Student: The target is a DUF3768 domain-containing protein from Agrobacterium vitis, or possibly one domain of it, and the binder is a nanobody of 125 residues.

The target sequence is: METVPLPHGEAINFVNDCKRKSAKILGMELVYRRGGDLVLDNKNIVDFTMINYETRDWSSDADFLLRYLRDEGDHDALFVIVYE

The starting design is: DVQLVESGGGLVNPGGSLRLSCAASGRGVSFSGMGWFRQAPGKEREFVVAINPFGSTSDAVSLEGRFTISRDNAKNTVYLQINSLRPEDTAVYYCASARRITHRVLTGPEDFDYWGQGTLVTVSS

A model of the two together, with the target as the first chain:
């Protein structure tokens, strides 16, 4: 499933909700508004997917993403979060 | 943008060891995958070893485990430990950085977006 593009603060709230609900986060993409269109930032992609995902600590992926959003998240970007 | 600066190269005796450093700077470097490549005179650049943002490593099988990558995120620095040095290890060693954040292991030059200038390792004969 994918979110709508979320502002920085709502992206953080969504990731925290995923942790509380034990929903798995699969990745995140950044998009920017350009002349009324949304344009994907192909350089800043987070992809947590891998073969044999069943043994990984998915809550550590959520913690990684929260740290990324806090430390490197562009407040002018919108964030599309992919989750299960 | 990302800047990568290798250091620690030099002249070493066969059978010796050497530790190379790569200082990384720029936006997002602490979340990047990092790798080492080398290029001997007259040869193509070859993959040596890499570490993804989550600590998973991969290395070239032909190097028989003699090359180990490690990472210090507090210093934004990656290291290459080279053991049991041989004359064929003589090469310029390049540090590389991958912008894409992934759990997949990194294995080839197409996985990397930024490259350092290289540091020369010479193994005496």
């Amino acid at each position: 499933m994918e979110t709508v593009p979320l502002p920085h603060g709502e992206a953080i709230n969504f990731v925290n909700d995923c942790k509380r609900k034990s929903a798995k986060i699969l990745g995140m993409e950044l998009v920017y508004r350009r002349g009324g269109d949304l344009v994907l930032d192909n350089k800043n992609i987070v992809d947590f997917t891998m073969i044999n995902y069943e043994t990984r600590d998915w809550s550590s992926d959520a913690d990684f993403l929260l740290r990324y959003l806090r430390d490197e998240g562009d407040h002018d970007a919108l964030f599309v979060i992919v989750y299960e | 943008d990302v800047q990568l600066v290798e250091s620690g190269g030099g002249l070493v005796n066969p059978g010796g060891s050497l530790r190379l450093s790569c200082a990384a700077s720029g936006r997002g470097v602490s979340f990047s995958g990092m790798g080492w490549f080398r290029q001997a005179p007259g040869k193509e650049r070859e993959f040596v070893v890499a570490i993804n943002p989550f600590g998973s490593t991969s290395d070239a099988v032909s190097l028989e485990g003699r090359f180990t990558i490690s990472r210090d995120n507090a210093k934004n620095t990656v290291y290459l430990q080279i053991n049991s040095l041989r004359p064929e290890d003589t090469a310029v060693y390049y540090c590389a950085s991958a912008r894409r954040i992934t759990h997949r292991v990194l294995t080839g030059p197409e996985d990397f977006d930024y490259w350092g200038q290289g540091t020369l390792v010479t193994v005496s004969s």

Where on the target does the nanobody sit?

Tutor: On a site made of loops and helices. Target residues such as K43, I45, D47, F48, M50 and R56 lie in loops, while D61, F64, R67, Y68, D71 and E72 are helical. The nanobody meets them with its three binding loops, CDR1, CDR2 and CDR3. Numbering runs sequentially along each chain and follows no antibody scheme. Every structure and binding outcome here is computed, not measured. Each step alters the best design so far, called the current lead, and is compared with it.

Student: What happens in the first step, H103N in CDR3?

Tutor: Predicted binding is reduced. The binder's H103 lies against target F48, M50, R56 and D61, and hydrogen bonds to R56 and D61. The asparagine variant cannot be placed on the target with confidence, so its contacts are unknown. Asparagine can also form hydrogen bonds, but it may be too small to fill the space as the ring does. The starting design stays.

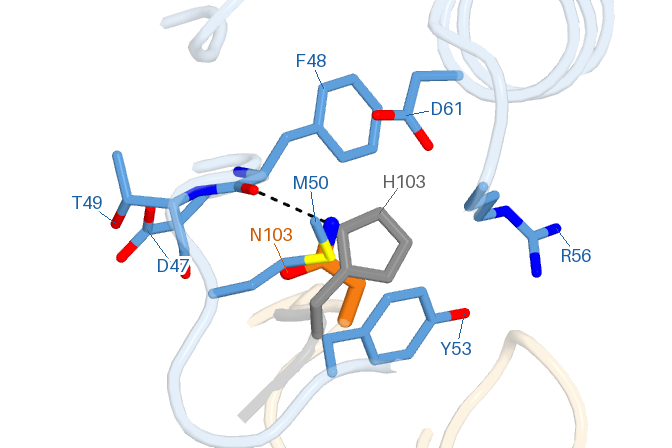
H103N near target F48, M50, R56 and D61, with the old side chain in gray, the new one in orange and target residues in blue. Here and below, any dashes link polar atoms that lie close in one sampled model; some don't hold up in repeat predictions, and the text doesn't count them.

Student: And P109Q, further along CDR3?

Tutor: Predicted binding is improved, and Q109 is carried forward. Neither proline nor glutamine keeps a consistent contact with the target, so the contacts do not explain the gain. Proline restricts the backbone, and removing it might let the loop settle differently, but that is conjecture.

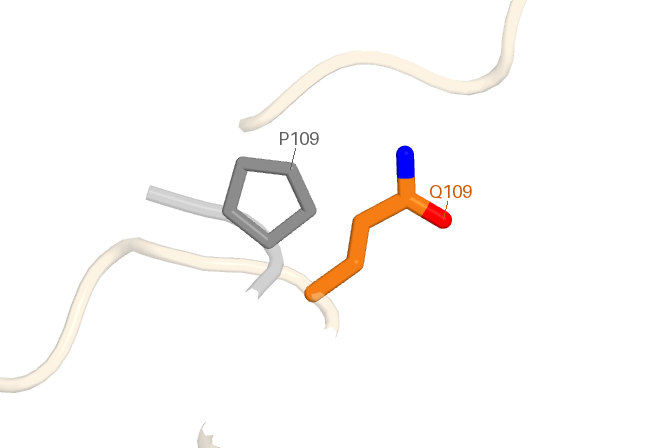
P109Q, with no target residue near enough to be drawn.

Student: What does F31L do in CDR1?

Tutor: It makes predicted affinity much lower, so F31 is kept. This binder phenylalanine rests on a broad helical patch of the target, made of F64, R67, Y68, D71 and E72. With leucine, no reliable binding arrangement emerges. Leucine is hydrophobic too, which suggests that the patch needs the size and flat face of an aromatic ring.

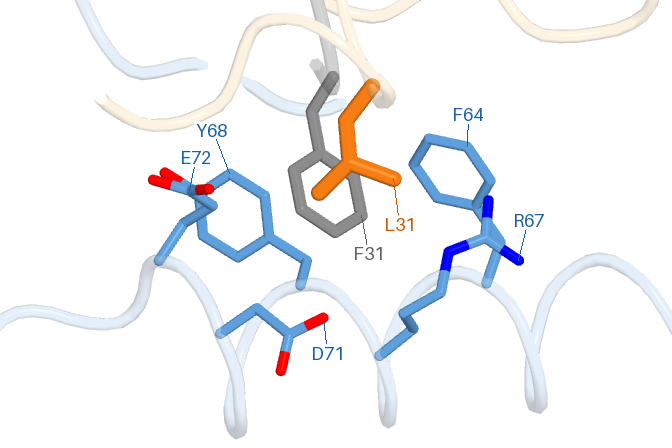
F31L beside target F64, R67, Y68, D71 and E72.

Student: How about S30A in CDR1 together with F54Y in CDR2?

Tutor: Predicted binding is greatly reduced, and both are dropped. In the current lead, binder S30 has no lasting contact with the target, while F54 sits against target F48 and F64. The variant's placement is uncertain. Tyrosine's hydroxyl could be costly to bury among those nonpolar rings, but this step cannot separate the two substitutions.

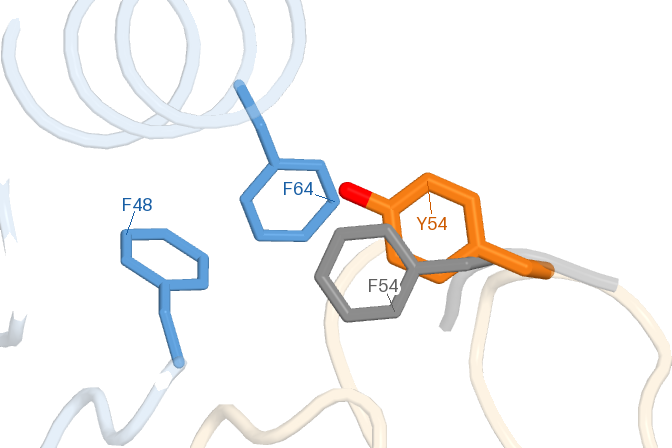
F54Y beside target F48 and F64.

Student: What comes of G28S in CDR1 with R100I in CDR3?

Tutor: Predicted affinity is higher, and both join Q109 in the current lead. Binder G28 makes a backbone hydrogen bond to target E72, whereas serine rests against that residue. Binder R100 forms a salt bridge with target D47, whereas isoleucine lies against D47 and M50.

Elsewhere, binder R27 gains hydrogen bonds to target N44 and the K43 backbone, and binder R99 to the target's N42 backbone. Binder F54 loses touch with target F48, and binder H103 with target M50. An exposed salt bridge competes with water and is often worth less than it looks, so close packing may be a good exchange. Still, neither substitution can take the credit alone.

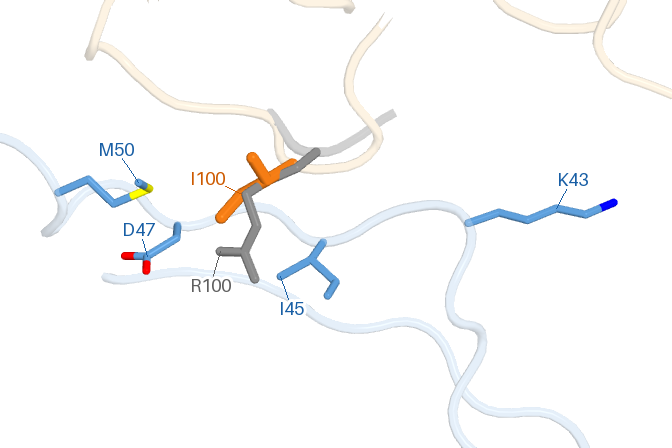
R100I among target K43, I45, D47 and M50.

Student: How does H103K fare in CDR3?

Tutor: Predicted binding is reduced, so histidine stays. In the current lead it touches target F48, I51 and R56 and hydrogen bonds to R56 and D61. Lysine reaches F48 and forms a salt bridge with D61, but gives up I51 and R56. Binder F54 regains target F48, while binder R27 loses its bond to target N44 and binder T102 leaves target M50. A positive charge suits D61, but it may sit poorly beside the target's positive R56.

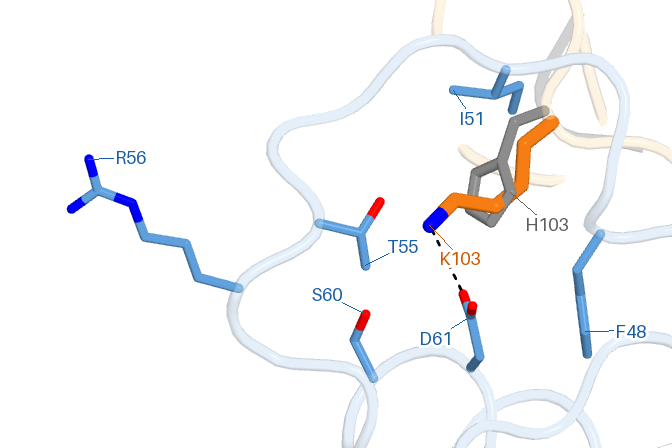
H103K near target F48, I51, R56 and D61.

Student: What about two CDR3 substitutions at once, T102L and L106M?

Tutor: Predicted affinity is far lower, and neither is retained. Binder T102 leans on target M50, which binder L106 only grazes. The variant has no dependable modelled position. Leucine is larger than threonine and lacks its hydroxyl, and methionine is more flexible than leucine, so either substitution might disturb the loop's fit.

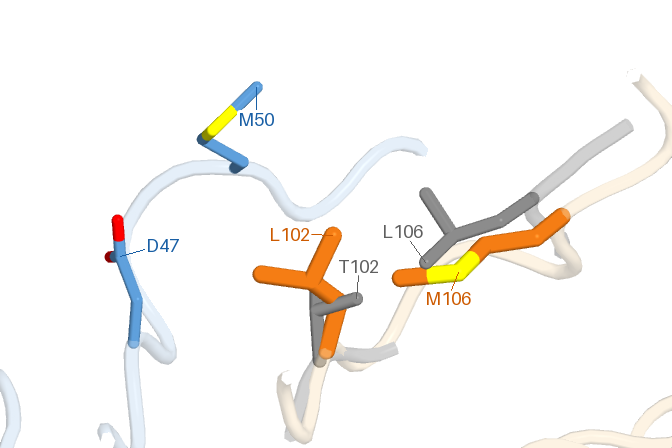
T102L and L106M near target D47 and M50.

Student: And if F54Y in CDR2 is paired with I100T in CDR3?

Tutor: Predicted binding is sharply reduced, so the current lead stands. Tyrosine still meets target F64, as phenylalanine does. The binder's I100 fits against target D47 and M50, while the smaller, more polar threonine only skims those residues and I45. Looser packing may contribute, as may the tyrosine hydroxyl. Both steps containing F54Y fare badly, which casts suspicion on it, though neither isolates it.

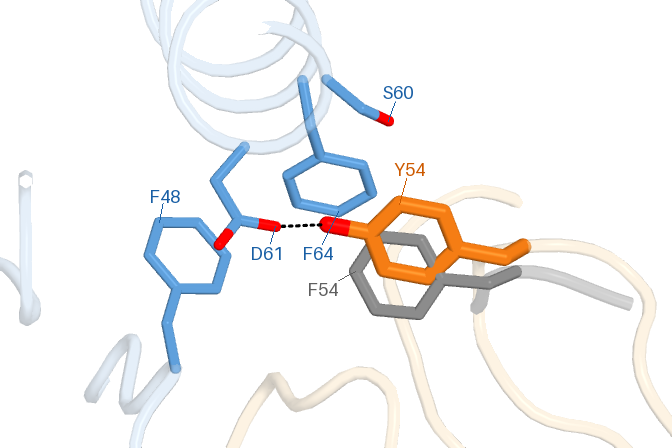
F54Y near target F48, S60, D61 and F64.

Student: What is the result of I101L in CDR3?

Tutor: Lower predicted affinity, so I101 remains. Its backbone hydrogen bonds to the backbones of target I45 and D47, and its side chain nestles against target V46, F64 and Y68. Leucine keeps all of that and adds target F48, so the contacts alone do not account for the loss. Isoleucine branches next to the backbone and favors an extended chain, which might support this backbone pairing better.

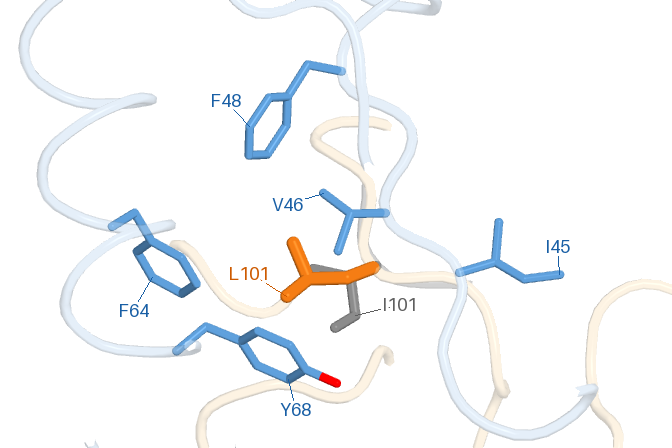
I101L among target I45, V46, F48, F64 and Y68.

Student: How does F54V in CDR2 compare with the current lead?

Tutor: Its predicted affinity is much lower, and it is set aside. Valine still touches target F64, but has far less surface to offer than phenylalanine. Other contacts shift as well: binder I100 and I101 pick up target I45 and N44, respectively, while binder R27, S28 and H103 lose their respective links to target N44, E72 and I51. The ring may help seat the whole nanobody.

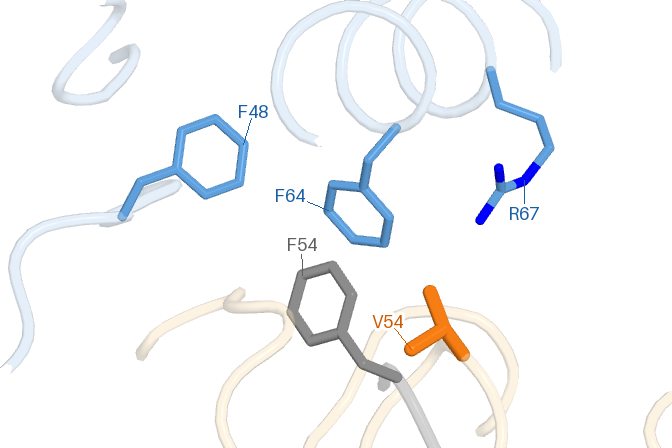
F54V beside target F48, F64 and R67.

Student: What follows from Y114I, at the end of CDR3?

Tutor: Predicted binding is reduced, and tyrosine is kept. Binder Y114 only brushes target K43, and isoleucine makes no persistent contact. Binder F54 and H103 regain target F48 and M50, respectively, but binder R27 loses its hydrogen bonds to target K43 and N44, and binder T102 comes away from M50. The tyrosine may therefore act indirectly, by supporting the binding loops.

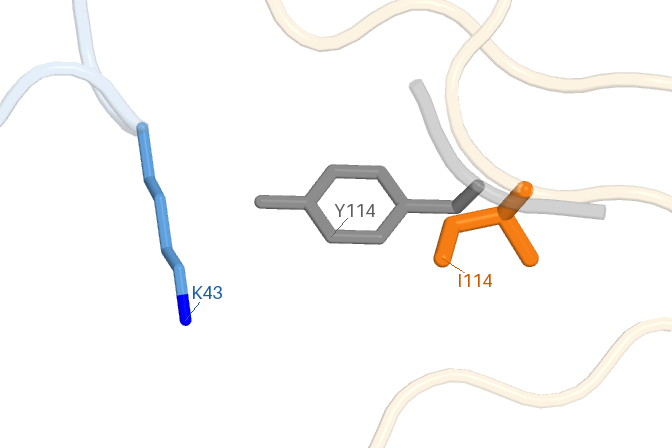
Y114I near target K43.

Student: What happens with P53W in CDR2?

Tutor: Predicted binding is greatly reduced, so the current lead keeps proline. Binder P53 tucks against target F64, whereas the tryptophan variant cannot be positioned reliably, leaving its contacts unknown. Tryptophan may be too bulky for the space beside F64, and losing proline's rigid ring could also reshape the loop.

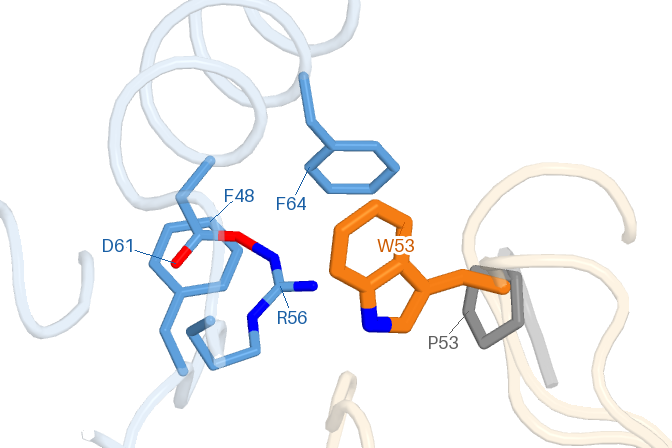
P53W near target F48, R56, D61 and F64.

Student: Where does H103Y in CDR3 leave the design?

Tutor: With lower predicted affinity, so H103 stays. Tyrosine covers target F48, I51, R56 and D61 and hydrogen bonds to D61, but lacks histidine's bond to R56. Binder S28 exchanges packing for a backbone hydrogen bond to target E72, and binder F54 regains target F48. Meanwhile binder R27 loses its bond to target K43, and binder R99 its packing against target N42. Histidine's compact ring can donate and accept hydrogen bonds at once, a combination of shape and chemistry that asparagine, lysine and tyrosine apparently do not match.

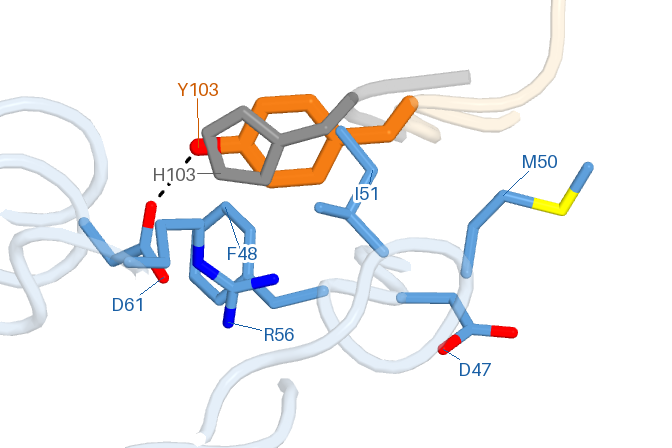
H103Y near target F48, I51, R56 and D61.

Student: What about R27K in CDR1?

Tutor: Predicted binding is improved, and K27 enters the current lead. Like arginine, lysine hydrogen bonds to target N44 and the backbone of K43. The differences lie elsewhere: binder I100 gains contact with target I45 and binder I101 with target N44, while binder R99 loses its bond to the target's N42 backbone. Lysine keeps the charge with a smaller tip, which perhaps lets CDR3 fit more closely against this target loop.

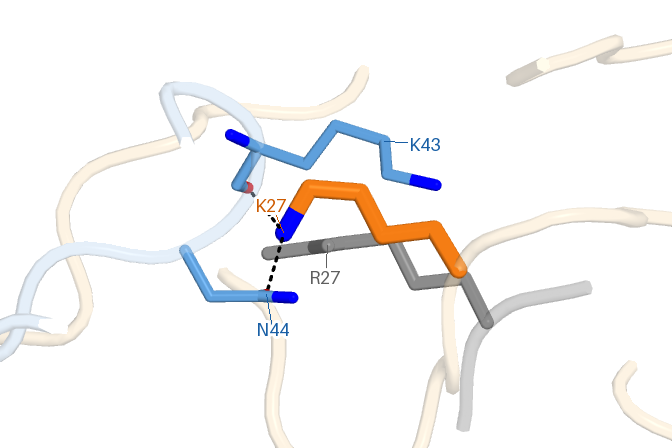
R27K beside target K43 and N44.

Student: How does Y114R in CDR3 turn out?

Tutor: Predicted binding is greatly reduced, so Y114 remains. Tyrosine's faint contacts with target N42 and K43 give way to no stable contact. Binder K27 also loses its bond to target N44, and binder I100 and T102 separate from target I45 and M50, respectively. As with isoleucine here, the loops may lose support, and a positive charge near target K43 could add to the cost.

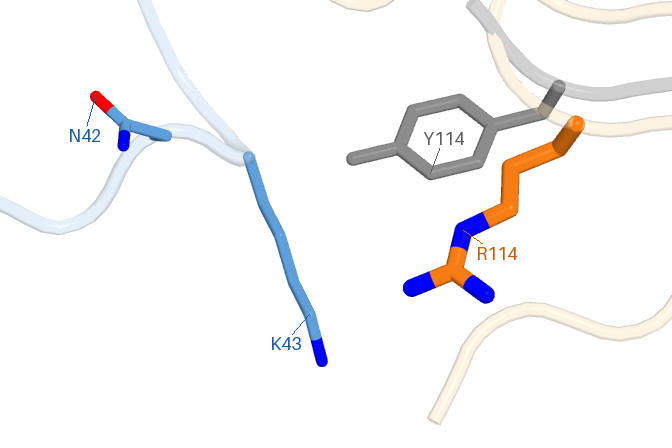
Y114R near target N42 and K43.

Student: And I100F, also in CDR3?

Tutor: Predicted binding is essentially unchanged, and the current lead keeps I100. Isoleucine now rests on target I45. Phenylalanine reaches both I45 and M50, and binder S28 gains a hydrogen bond to target E72. The position seems to have room for a larger hydrophobic side chain, although the added contacts bring no clear benefit.

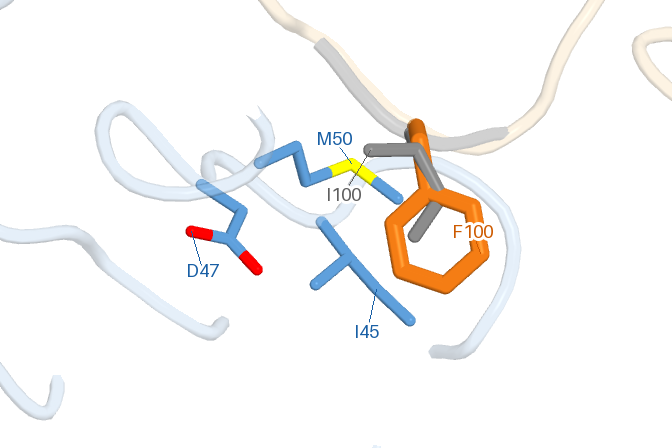
I100F among target I45, D47 and M50.

Student: What do R99V and Y114L do together in CDR3?

Tutor: Predicted affinity is lower, and neither is adopted. Valine preserves binder R99's packing against target N42, K43 and I45, along with the backbone hydrogen bond to I45. Leucine lacks tyrosine's light touch on target N42 and K43, and binder I100 and T102 again lose target I45 and M50. That resembles the other substitutions at binder position 114, but a share for R99V cannot be excluded.

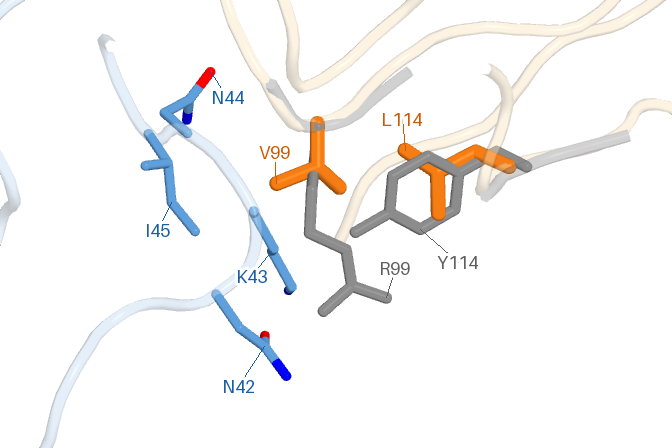
R99V and Y114L near target N42, K43, N44 and I45.

Student: What is the effect of K27H in CDR1?

Tutor: Predicted binding is reduced, so lysine stays. Histidine keeps the hydrogen bond to the target's K43 backbone but not the one to N44. Binder R99 recovers its bond to the target's N42 backbone, while binder H103 loses its bond to target R56. Being shorter and mostly uncharged, histidine may span this loop less well than lysine does.

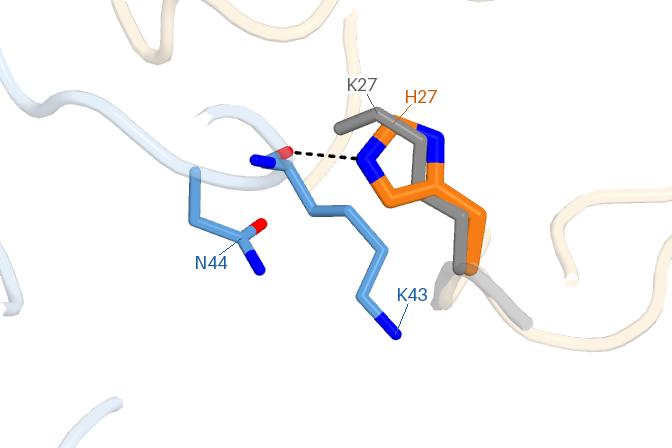
K27H beside target K43 and N44.

Student: And F54I in CDR2?

Tutor: Predicted affinity is far lower, and F54 is retained. Isoleucine still contacts target F64, which binder H103 now touches too. However, H103 loses its bond to target R56, binder T102 leaves target M50, and binder S28 switches from packing against target E72 to hydrogen bonding with it. Together with valine, this suggests that a branched aliphatic side chain cannot stand in for the ring.

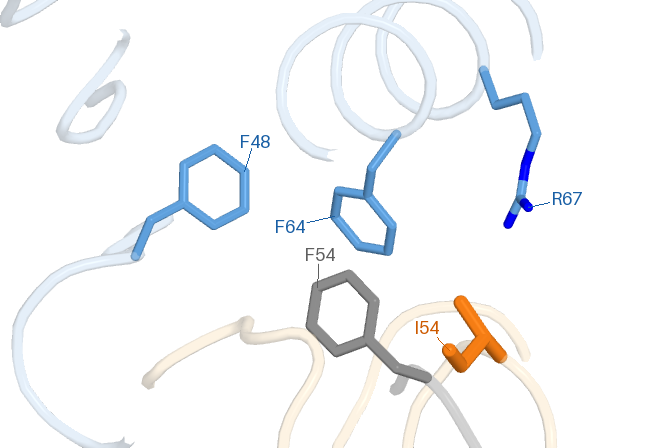
F54I beside target F48, F64 and R67.

Student: Which design comes out best overall?

Tutor: The one carrying R27K, G28S, R100I and P109Q. Its predicted binding is greatly improved over the start, and its interface is modelled with confidence.

Its sequence is: DVQLVESGGGLVNPGGSLRLSCAASGKSVSFSGMGWFRQAPGKEREFVVAINPFGSTSDAVSLEGRFTISRDNAKNTVYLQINSLRPEDTAVYYCASARIITHRVLTGQEDFDYWGQGTLVTVSS

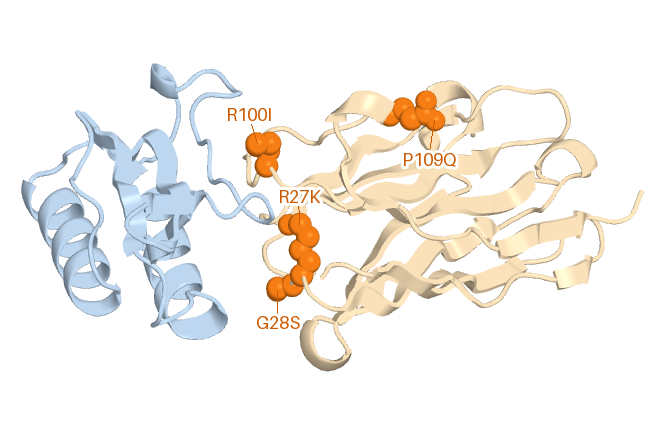
The whole final complex, with the target in pale blue, the binder in pale orange and the side chains that differ from the start as orange spheres.

Student: So what does this target want from a binder?

Tutor: The predictions favor a closely fitted hydrophobic cluster around target F64 and Y68, built from binder F31, P53, F54 and I101. They favor backbone pairing of binder positions 99 and 101 with the target loop at I45 and D47, and histidine at binder position 103 to link target R56 and D61. At the edge, lysine does best of the residues tried at binder position 27, bonding to target K43 and N44. Binder position 100 accepts hydrophobic isoleucine or phenylalanine, in designs that also have serine at 28. Binder Q109 and Y114 are preferred despite little or no direct contact.

The predictions argue against exchanging the binder's rings at 31 and 54 for aliphatic side chains, putting bulky tryptophan at 53, or replacing H103 or Y114. Tyrosine at 54, threonine at 100 and the T102L and L106M pair are suspect, though seen only in combinations. Above all, they favor keeping the shape of the side chains around target F64, where even leucine in place of isoleucine lowers predicted affinity.